The target is an acyl carrier protein from Actinomycetes, possibly a single domain of it.

Target sequence: MNQAVNQVVISDKVVAVIAGMFETSPDLLEWDMRLVDDLGLDSTSALELLMRIEDETGIEFDDDTLEQRHFETVGSLVGYTLDQLKG

Starting nanobody, numbered sequentially: QVQLQESGGGLVQAGGSLRLSCAASGNISSLGSMGWYRQAPGKEREFVAGIVGPEYTSYADSVKGRFTISRDNAKNTVYLQMNSLKPEDTAVYYCAVMRLRDADSDEVVYYWGQGTQVTVSS

This is the structural model for those sequences.
Amino acid sequence: MNQAVNQVVISDKVVAVIAGMFETSPDLLEWDMRLVDDLGLDSTSALELLMRIEDETGIEFDDDTLEQRHFETVGSLVGYTLDQLKG
Amino acid sequence: QVQLQESGGGLVQAGGSLRLSCAASGNISSLGSMGWYRQAPGKEREFVAGIVGPEYTSYADSVKGRFTISRDNAKNTVYLQMNSLKPEDTAVYYCAVMRLRDADSDEVVYYWGQGTQVTVSS
């Protein structure tokens, strides 16, 4: 219960942050939706996205592990955030 | 509205295998988390396995290495492959969809299926 519940909370919060930042509904997002090509992420909005995720989840991202591939899709960013929950 | 329909339960001898399926329908996001819970007579409903996000799986210690959860996002369907079954696995198995109540909450809301009986004879 506790581990899976924490992952559900983190996953849904990240999806909600993405939806809110790009002015869409969480129900309209898909895991393989591309953050740059489909949603319009750029370098300025990428920094803001990370800050909002940290604020909402309480997770501190590790700059040493964060790579450009983690910003490819909705799913990759959620996956990276969940990886930080374990660390 | 979210509707969940389990299938694949039944009677099997110890050491055997079963595959449970759960099809979700209604107004659901393909991004929802899904899982399996079970409840044996006289016991509380307990977590079995869950899949969160695109590929994040978790398992109760009692089923690790024997059970595998998977999903087909195109069909909004989650599966539970149950191998090396033991009489202790006998229970009603419930599919669940799990959603955060809202972005400002840490409360998870559960949507449950009807349940499917799994009976493992010794």

All structures and effects described here come from comparing computed models, not from measurement.

## Step 1: G50L

The G50L variant's predicted affinity rises above that of the starting design. In CDR2, Gly50 has no stable partner, whereas leucine rests against target Ala4 and Gln7, probably filling space that glycine leaves empty. Binder Val52 trades target Gln7 and Val8 for Leu82. This variant becomes the baseline.

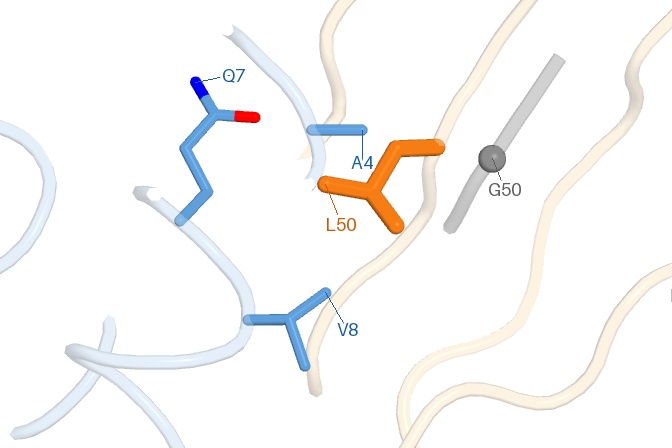
G50L (old residue gray, new orange) with target Ala4, Gln7 and Val8 (blue). The close-ups each come from a single predicted structure, whose polar contacts are dashed; the discussion ignores those that don't recur across predictions.

## Step 2: S30F, S58D

As a result of S30F and S58D, predicted affinity increases. In CDR2, Asp58 keeps serine's hydrogen bond to target Gln3 and also bonds to Gln7, whose amide suits a carboxylate. In CDR1, Phe30 loses a backbone hydrogen bond to target Trp31. Asp58 seems the likelier contributor, but neither change is tested alone. Both are kept.

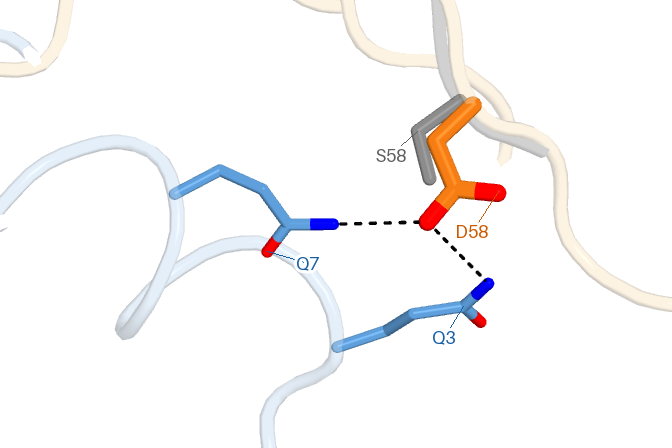
S58D with target Gln3 and Gln7.

## Step 3: S33A, V52I, L100V, V108S

The variant with S33A, V52I, L100V and V108S is predicted to bind worse. Ile52 adds contacts with target Gln7, Ser11 and Trp31, while Ala33, like serine, makes only marginal contact. In CDR3, Val100 exchanges target Lys13 for Val8, and Ser108 gives up packing against target Val8. The smaller CDR3 side chains may cover this largely nonpolar helix face less well. The baseline stands.

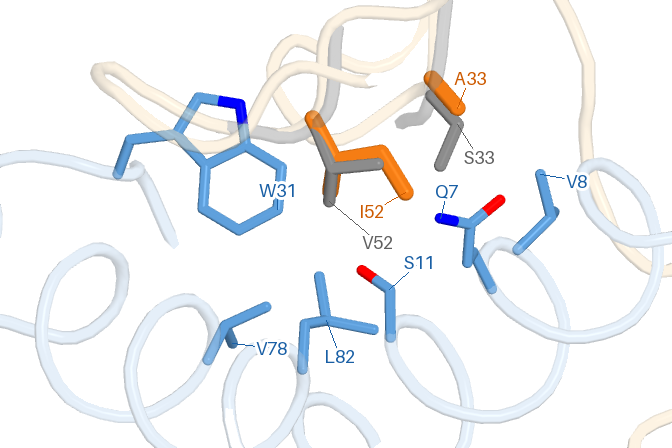
V52I and S33A with target Gln7, Val8, Ser11, Trp31 and Leu82.

## Step 4: F30S, L31T, K at 100 (L100K), V108L

With F30S, L31T, L100K and V108L, modelled recognition of the target is better. Restored Ser30 hydrogen-bonds to target Trp31 and the Leu29 backbone. Where Leu31 only grazes target Trp31, the smaller Thr31 nestles against Val15, Leu29, Glu30 and Trp31. Lys100 preserves leucine's contacts, and Leu108 extends from target Val8 to Val5. Either loop could account for the gain, and all four changes are kept.

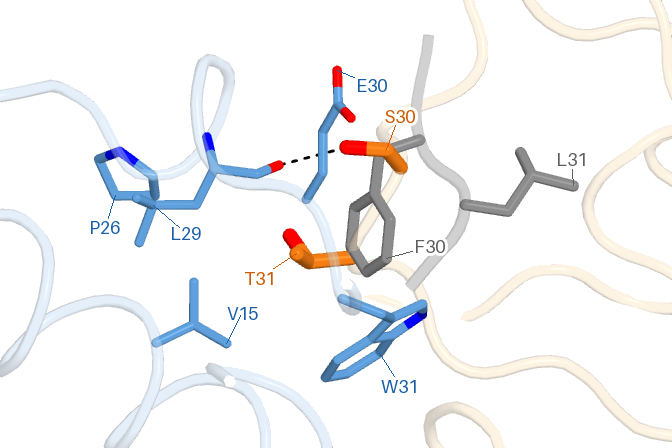
L31T and F30S with target Val15, Leu29, Glu30 and Trp31, the old binder overlaid on the new pose.

## Step 5: S29P, G32P

With S29P and G32P, computed affinity climbs above the baseline. Pro32 lies against target Trp31, which glycine only brushes, while position 29 still has no stable partner. Binder Ser30 gains hydrogen bonds to the target backbone at Pro26 and Asp27 but loses its bond to Trp31, and binder Thr31 leaves target Leu29. The prolines may stiffen CDR1 in a suitable shape. Both are carried forward.

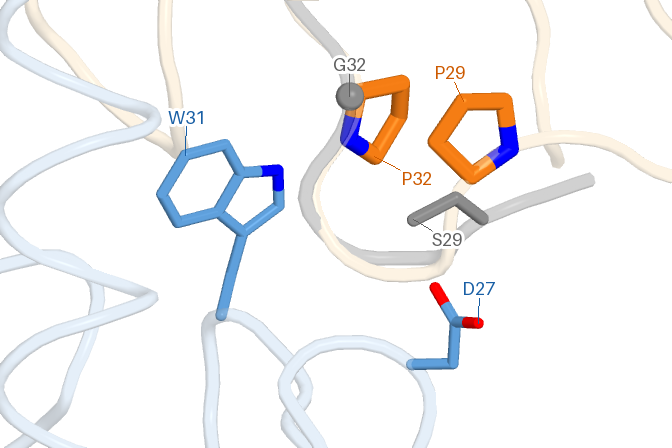
G32P and S29P with target Asp27 and Trp31.

## Step 6: P32V, S33L

Following P32V and S33L, predicted affinity decreases sharply. Leu33 reaches target Gln7 and Trp31 as well as Val8, but Val32 scarcely meets Trp31. Binder Ser30 also loses its bonds to target Pro26 and Asp27, suggesting that the added packing cannot offset a disturbed CDR1. Neither change is kept.

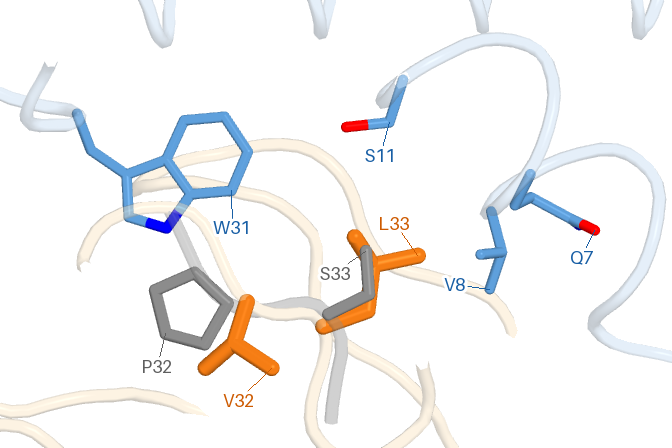
S33L and P32V with target Gln7, Val8, Ser11 and Trp31.

## Step 7: P32N, G53S

The P32N and G53S variant is expected to bind far worse. Asn32 loses proline's hold on target Trp31, which binder Ser53 and Pro54 now contact instead. Binder Ser30 no longer bonds to target Pro26 or Leu29, again consistent with proline supporting the loop. The baseline is unchanged.

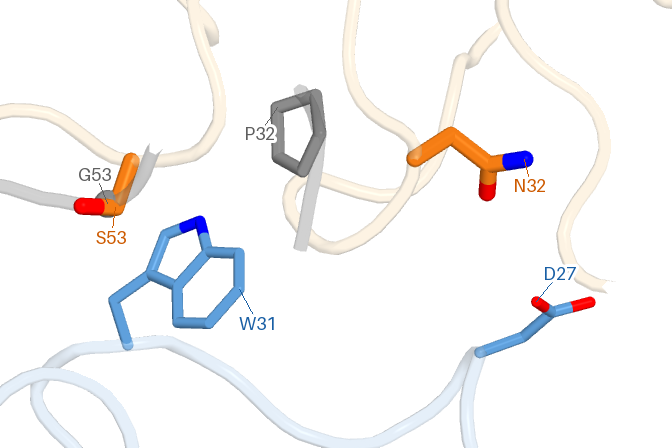
G53S and P32N with target Asp27 and Trp31.

## Step 8: T31Y, G53M

In the T31Y and G53M variant, predicted recognition is much poorer. Tyr31 retains target Trp31 but loses Val15 and Glu30. Met53 presses against target Trp31 and Gly75, while binder Pro32 loses its packing on that tryptophan. The larger side chains may crowd this area, and both are discarded.

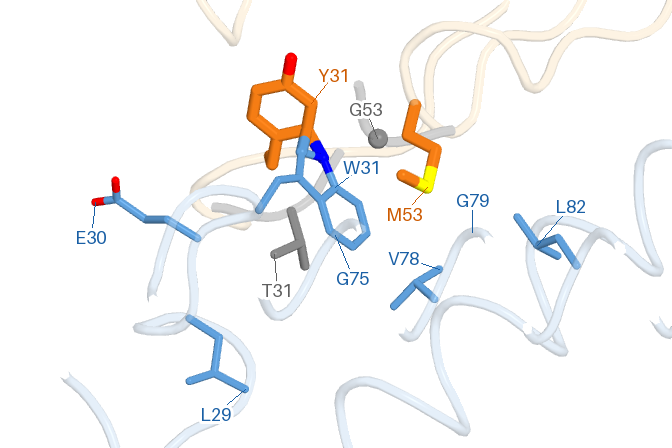
T31Y and G53M with target Glu30, Trp31, Gly75 and nearby residues.

## Step 9: L50I, R99M

With L50I and R99M, computed affinity sinks far below the baseline. Ile50 keeps target Ala4 but loses Gln7. In CDR3, neutral Met99 cannot replace arginine's salt bridge to target Asp27, and binder Ser30 loses its hydrogen bonds to the same loop. The missing charge is a plausible cause, though it is not isolated. Both changes are dropped.

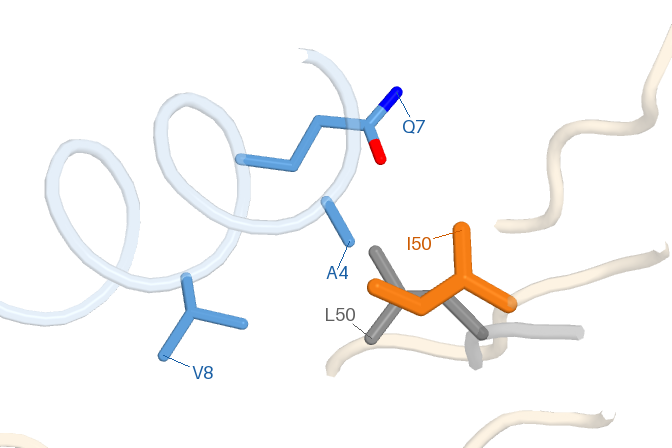
L50I with target Ala4, Gln7 and Val8.

## Step 10: Y59R

After Y59R, predicted affinity holds roughly steady. This CDR2 position loses its backbone hydrogen bond to target Gln3, while binder Pro54 gains contact with target Trp31. The effects may be small or may cancel. The baseline retains Tyr59.

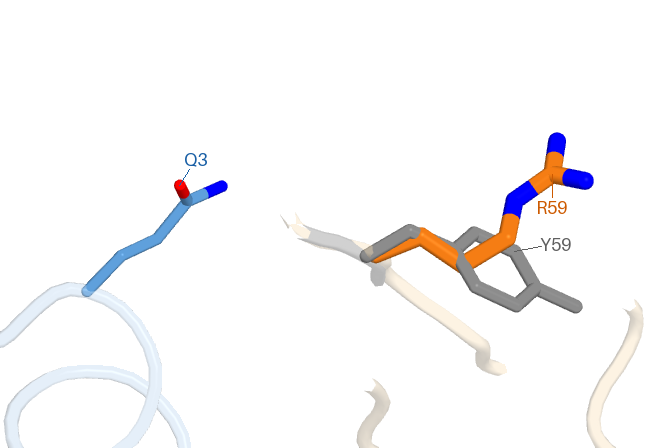
Y59R with target Gln3.

## Step 11: S33N, L50T, Y56H, L108K

The variant with S33N, L50T, Y56H and L108K is predicted to bind much worse. In the baseline, these positions together cover target Ala4, Val5, Gln7, Val8, Leu82 and Lys86. More polar replacements may suit that surface poorly, but the variant cannot be placed reliably, so its contacts are unknown. It is set aside.

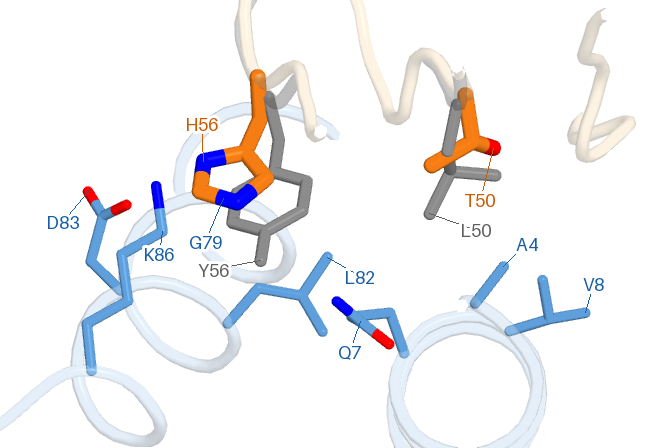
Y56H and L50T overlaid on the baseline pose, with target Ala4, Gln7, Leu82 and Lys86.

## Step 12: K100L, Y110R

With K100L and Y110R, modelled recognition is far poorer. Leu100 keeps the backbone hydrogen bond to target Asp12, but its packing moves from Val9, Asp12 and Lys13 to Val8. Arg110 loses tyrosine's faint contact with target Val5, and binder Asp106 loses its salt bridge to target Lys13. Leucine fits position 100 in earlier designs, so Arg110 or the combination may unsettle CDR3. Neither is kept.

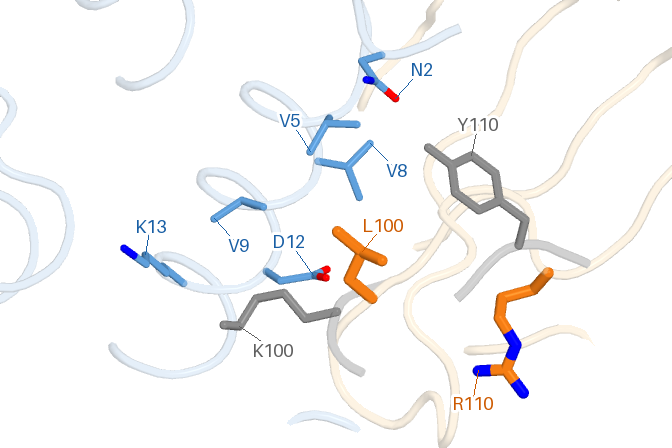
K100L and Y110R with target Val5, Val8, Val9, Asp12 and Lys13.

## Step 13: P32R, L50G, G53Y, K100L

With P32R, L50G, G53Y and K100L, expected affinity falls far below the baseline. The pose shifts: Arg32 leaves target Trp31 for a salt bridge with Asp27, Tyr53 covers target Trp31, Gly75 and Gly79, and binder Ser30 switches hydrogen-bond partners. Gly50 loses target Ala4 and Gln7. Leu100 matches lysine's contacts, so the other changes seem likelier causes. The baseline stands.

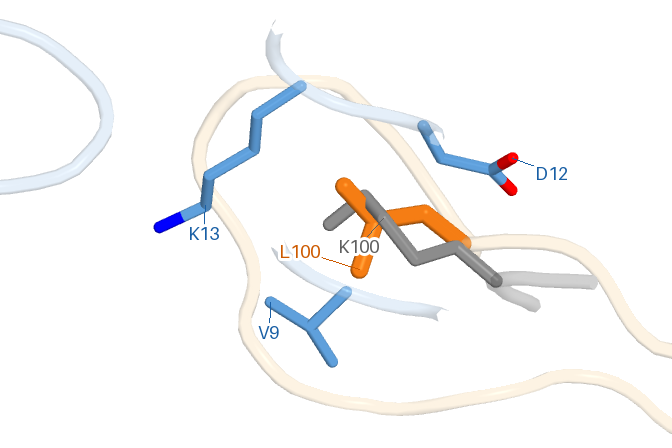
K100L with target Val9, Asp12 and Lys13.

## Step 14: P32F, Y110W

As a result of P32F and Y110W, computed affinity decreases greatly. Phe32 replaces proline's packing on target Trp31 with a backbone hydrogen bond, and Trp110 reaches target Met1. Binder Ser30 loses its bonds to target Pro26, Asp27 and Leu29, a loss the new contacts apparently cannot repay. Both changes are discarded.

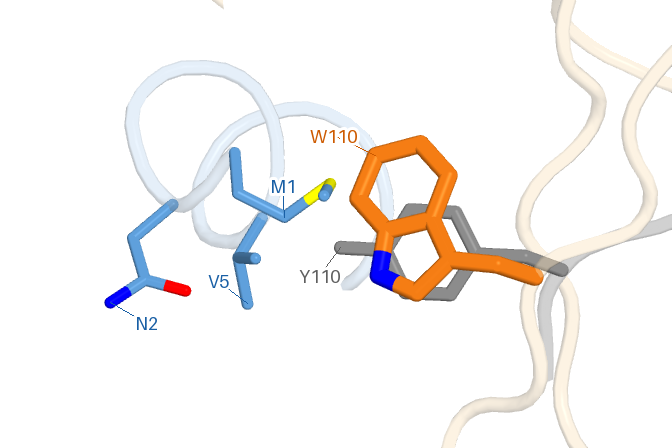
Y110W with target Met1, Asn2 and Val5.

## Step 15: S30T, Y59T

The S30T and Y59T variant is predicted to bind about as well as the baseline. Thr30 still bonds to the target backbone at Asp27 and Leu29, losing Pro26 but adding packing against Asp27. Its retained hydroxyl probably makes the exchange tolerable. Thr59 loses the backbone hydrogen bond to target Gln3. Neither change is adopted.

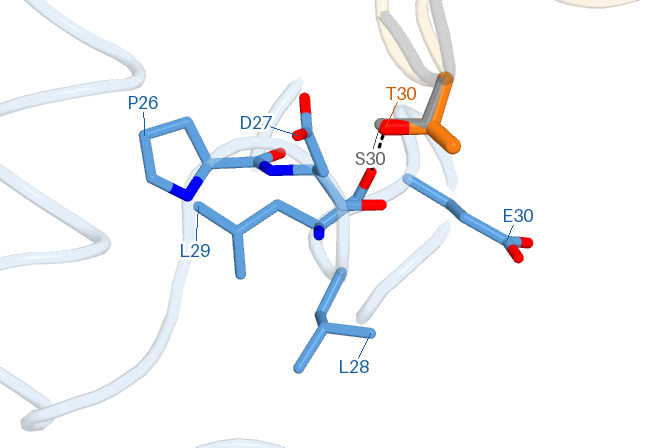
S30T with target residues Pro26 through Glu30.

## Step 16: T31W, L50M, V52F, M98V

With T31W, L50M, V52F and M98V, predicted recognition is much poorer. In the baseline, Thr31 and Val52 both touch target Trp31, while Leu50 and Met98 meet the target's N-terminal region. Large aromatics may overfill the space around the tryptophan, but no reliable pose is available to show this. The changes are not kept.

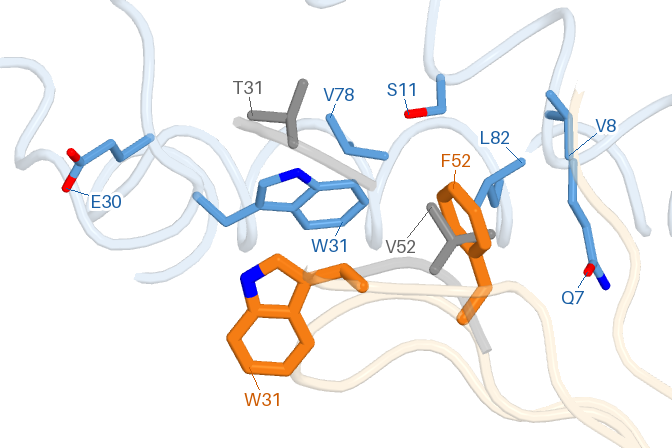
V52F and T31W overlaid on the baseline pose, with target Gln7, Glu30, Trp31 and Leu82.

## Final design and target preferences

The best design arises in step 5 and is predicted to bind far better than the start. It carries S29P, L31T, G32P, G50L, S58D, L100K and V108L.

Final sequence: QVQLQESGGGLVQAGGSLRLSCAASGNIPSTPSMGWYRQAPGKEREFVALIVGPEYTDYADSVKGRFTISRDNAKNTVYLQMNSLKPEDTAVYYCAVMRKRDADSDELVYYWGQGTQVTVSS

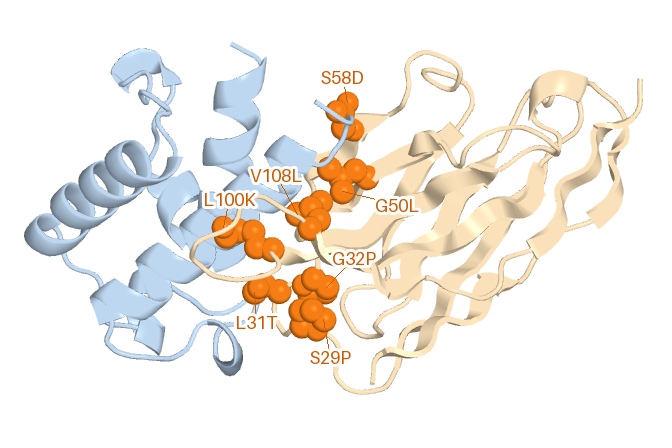
The final complex, with the target pale blue, the binder pale orange and side chains differing from the start as orange spheres.

At the target loop from Pro26 to Trp31, the predictions favor a compact CDR1: a small hydroxyl side chain at position 30 to bond with the backbone, threonine at 31, and proline at 32 against the tryptophan. Binder Arg99 complements target Asp27, and binder Val52 bridges target Trp31 and Leu82.

Along the target's N-terminal helix, they favor leucine at binder positions 50 and 108, a hydrogen-bond acceptor at 58, a long side chain at 100, and Asp106 opposite target Lys13. Only the benefit of Leu50 is isolated; the other preferences are inferred from contacts and combined changes. Binder position 59 appears tolerant.

The predictions disfavor variants that replace Pro32, remove the charge of Arg99, put bulky residues at 31 or 53, or make 50 and 108 polar. New contacts elsewhere do not rescue those that lose the fit of CDR1.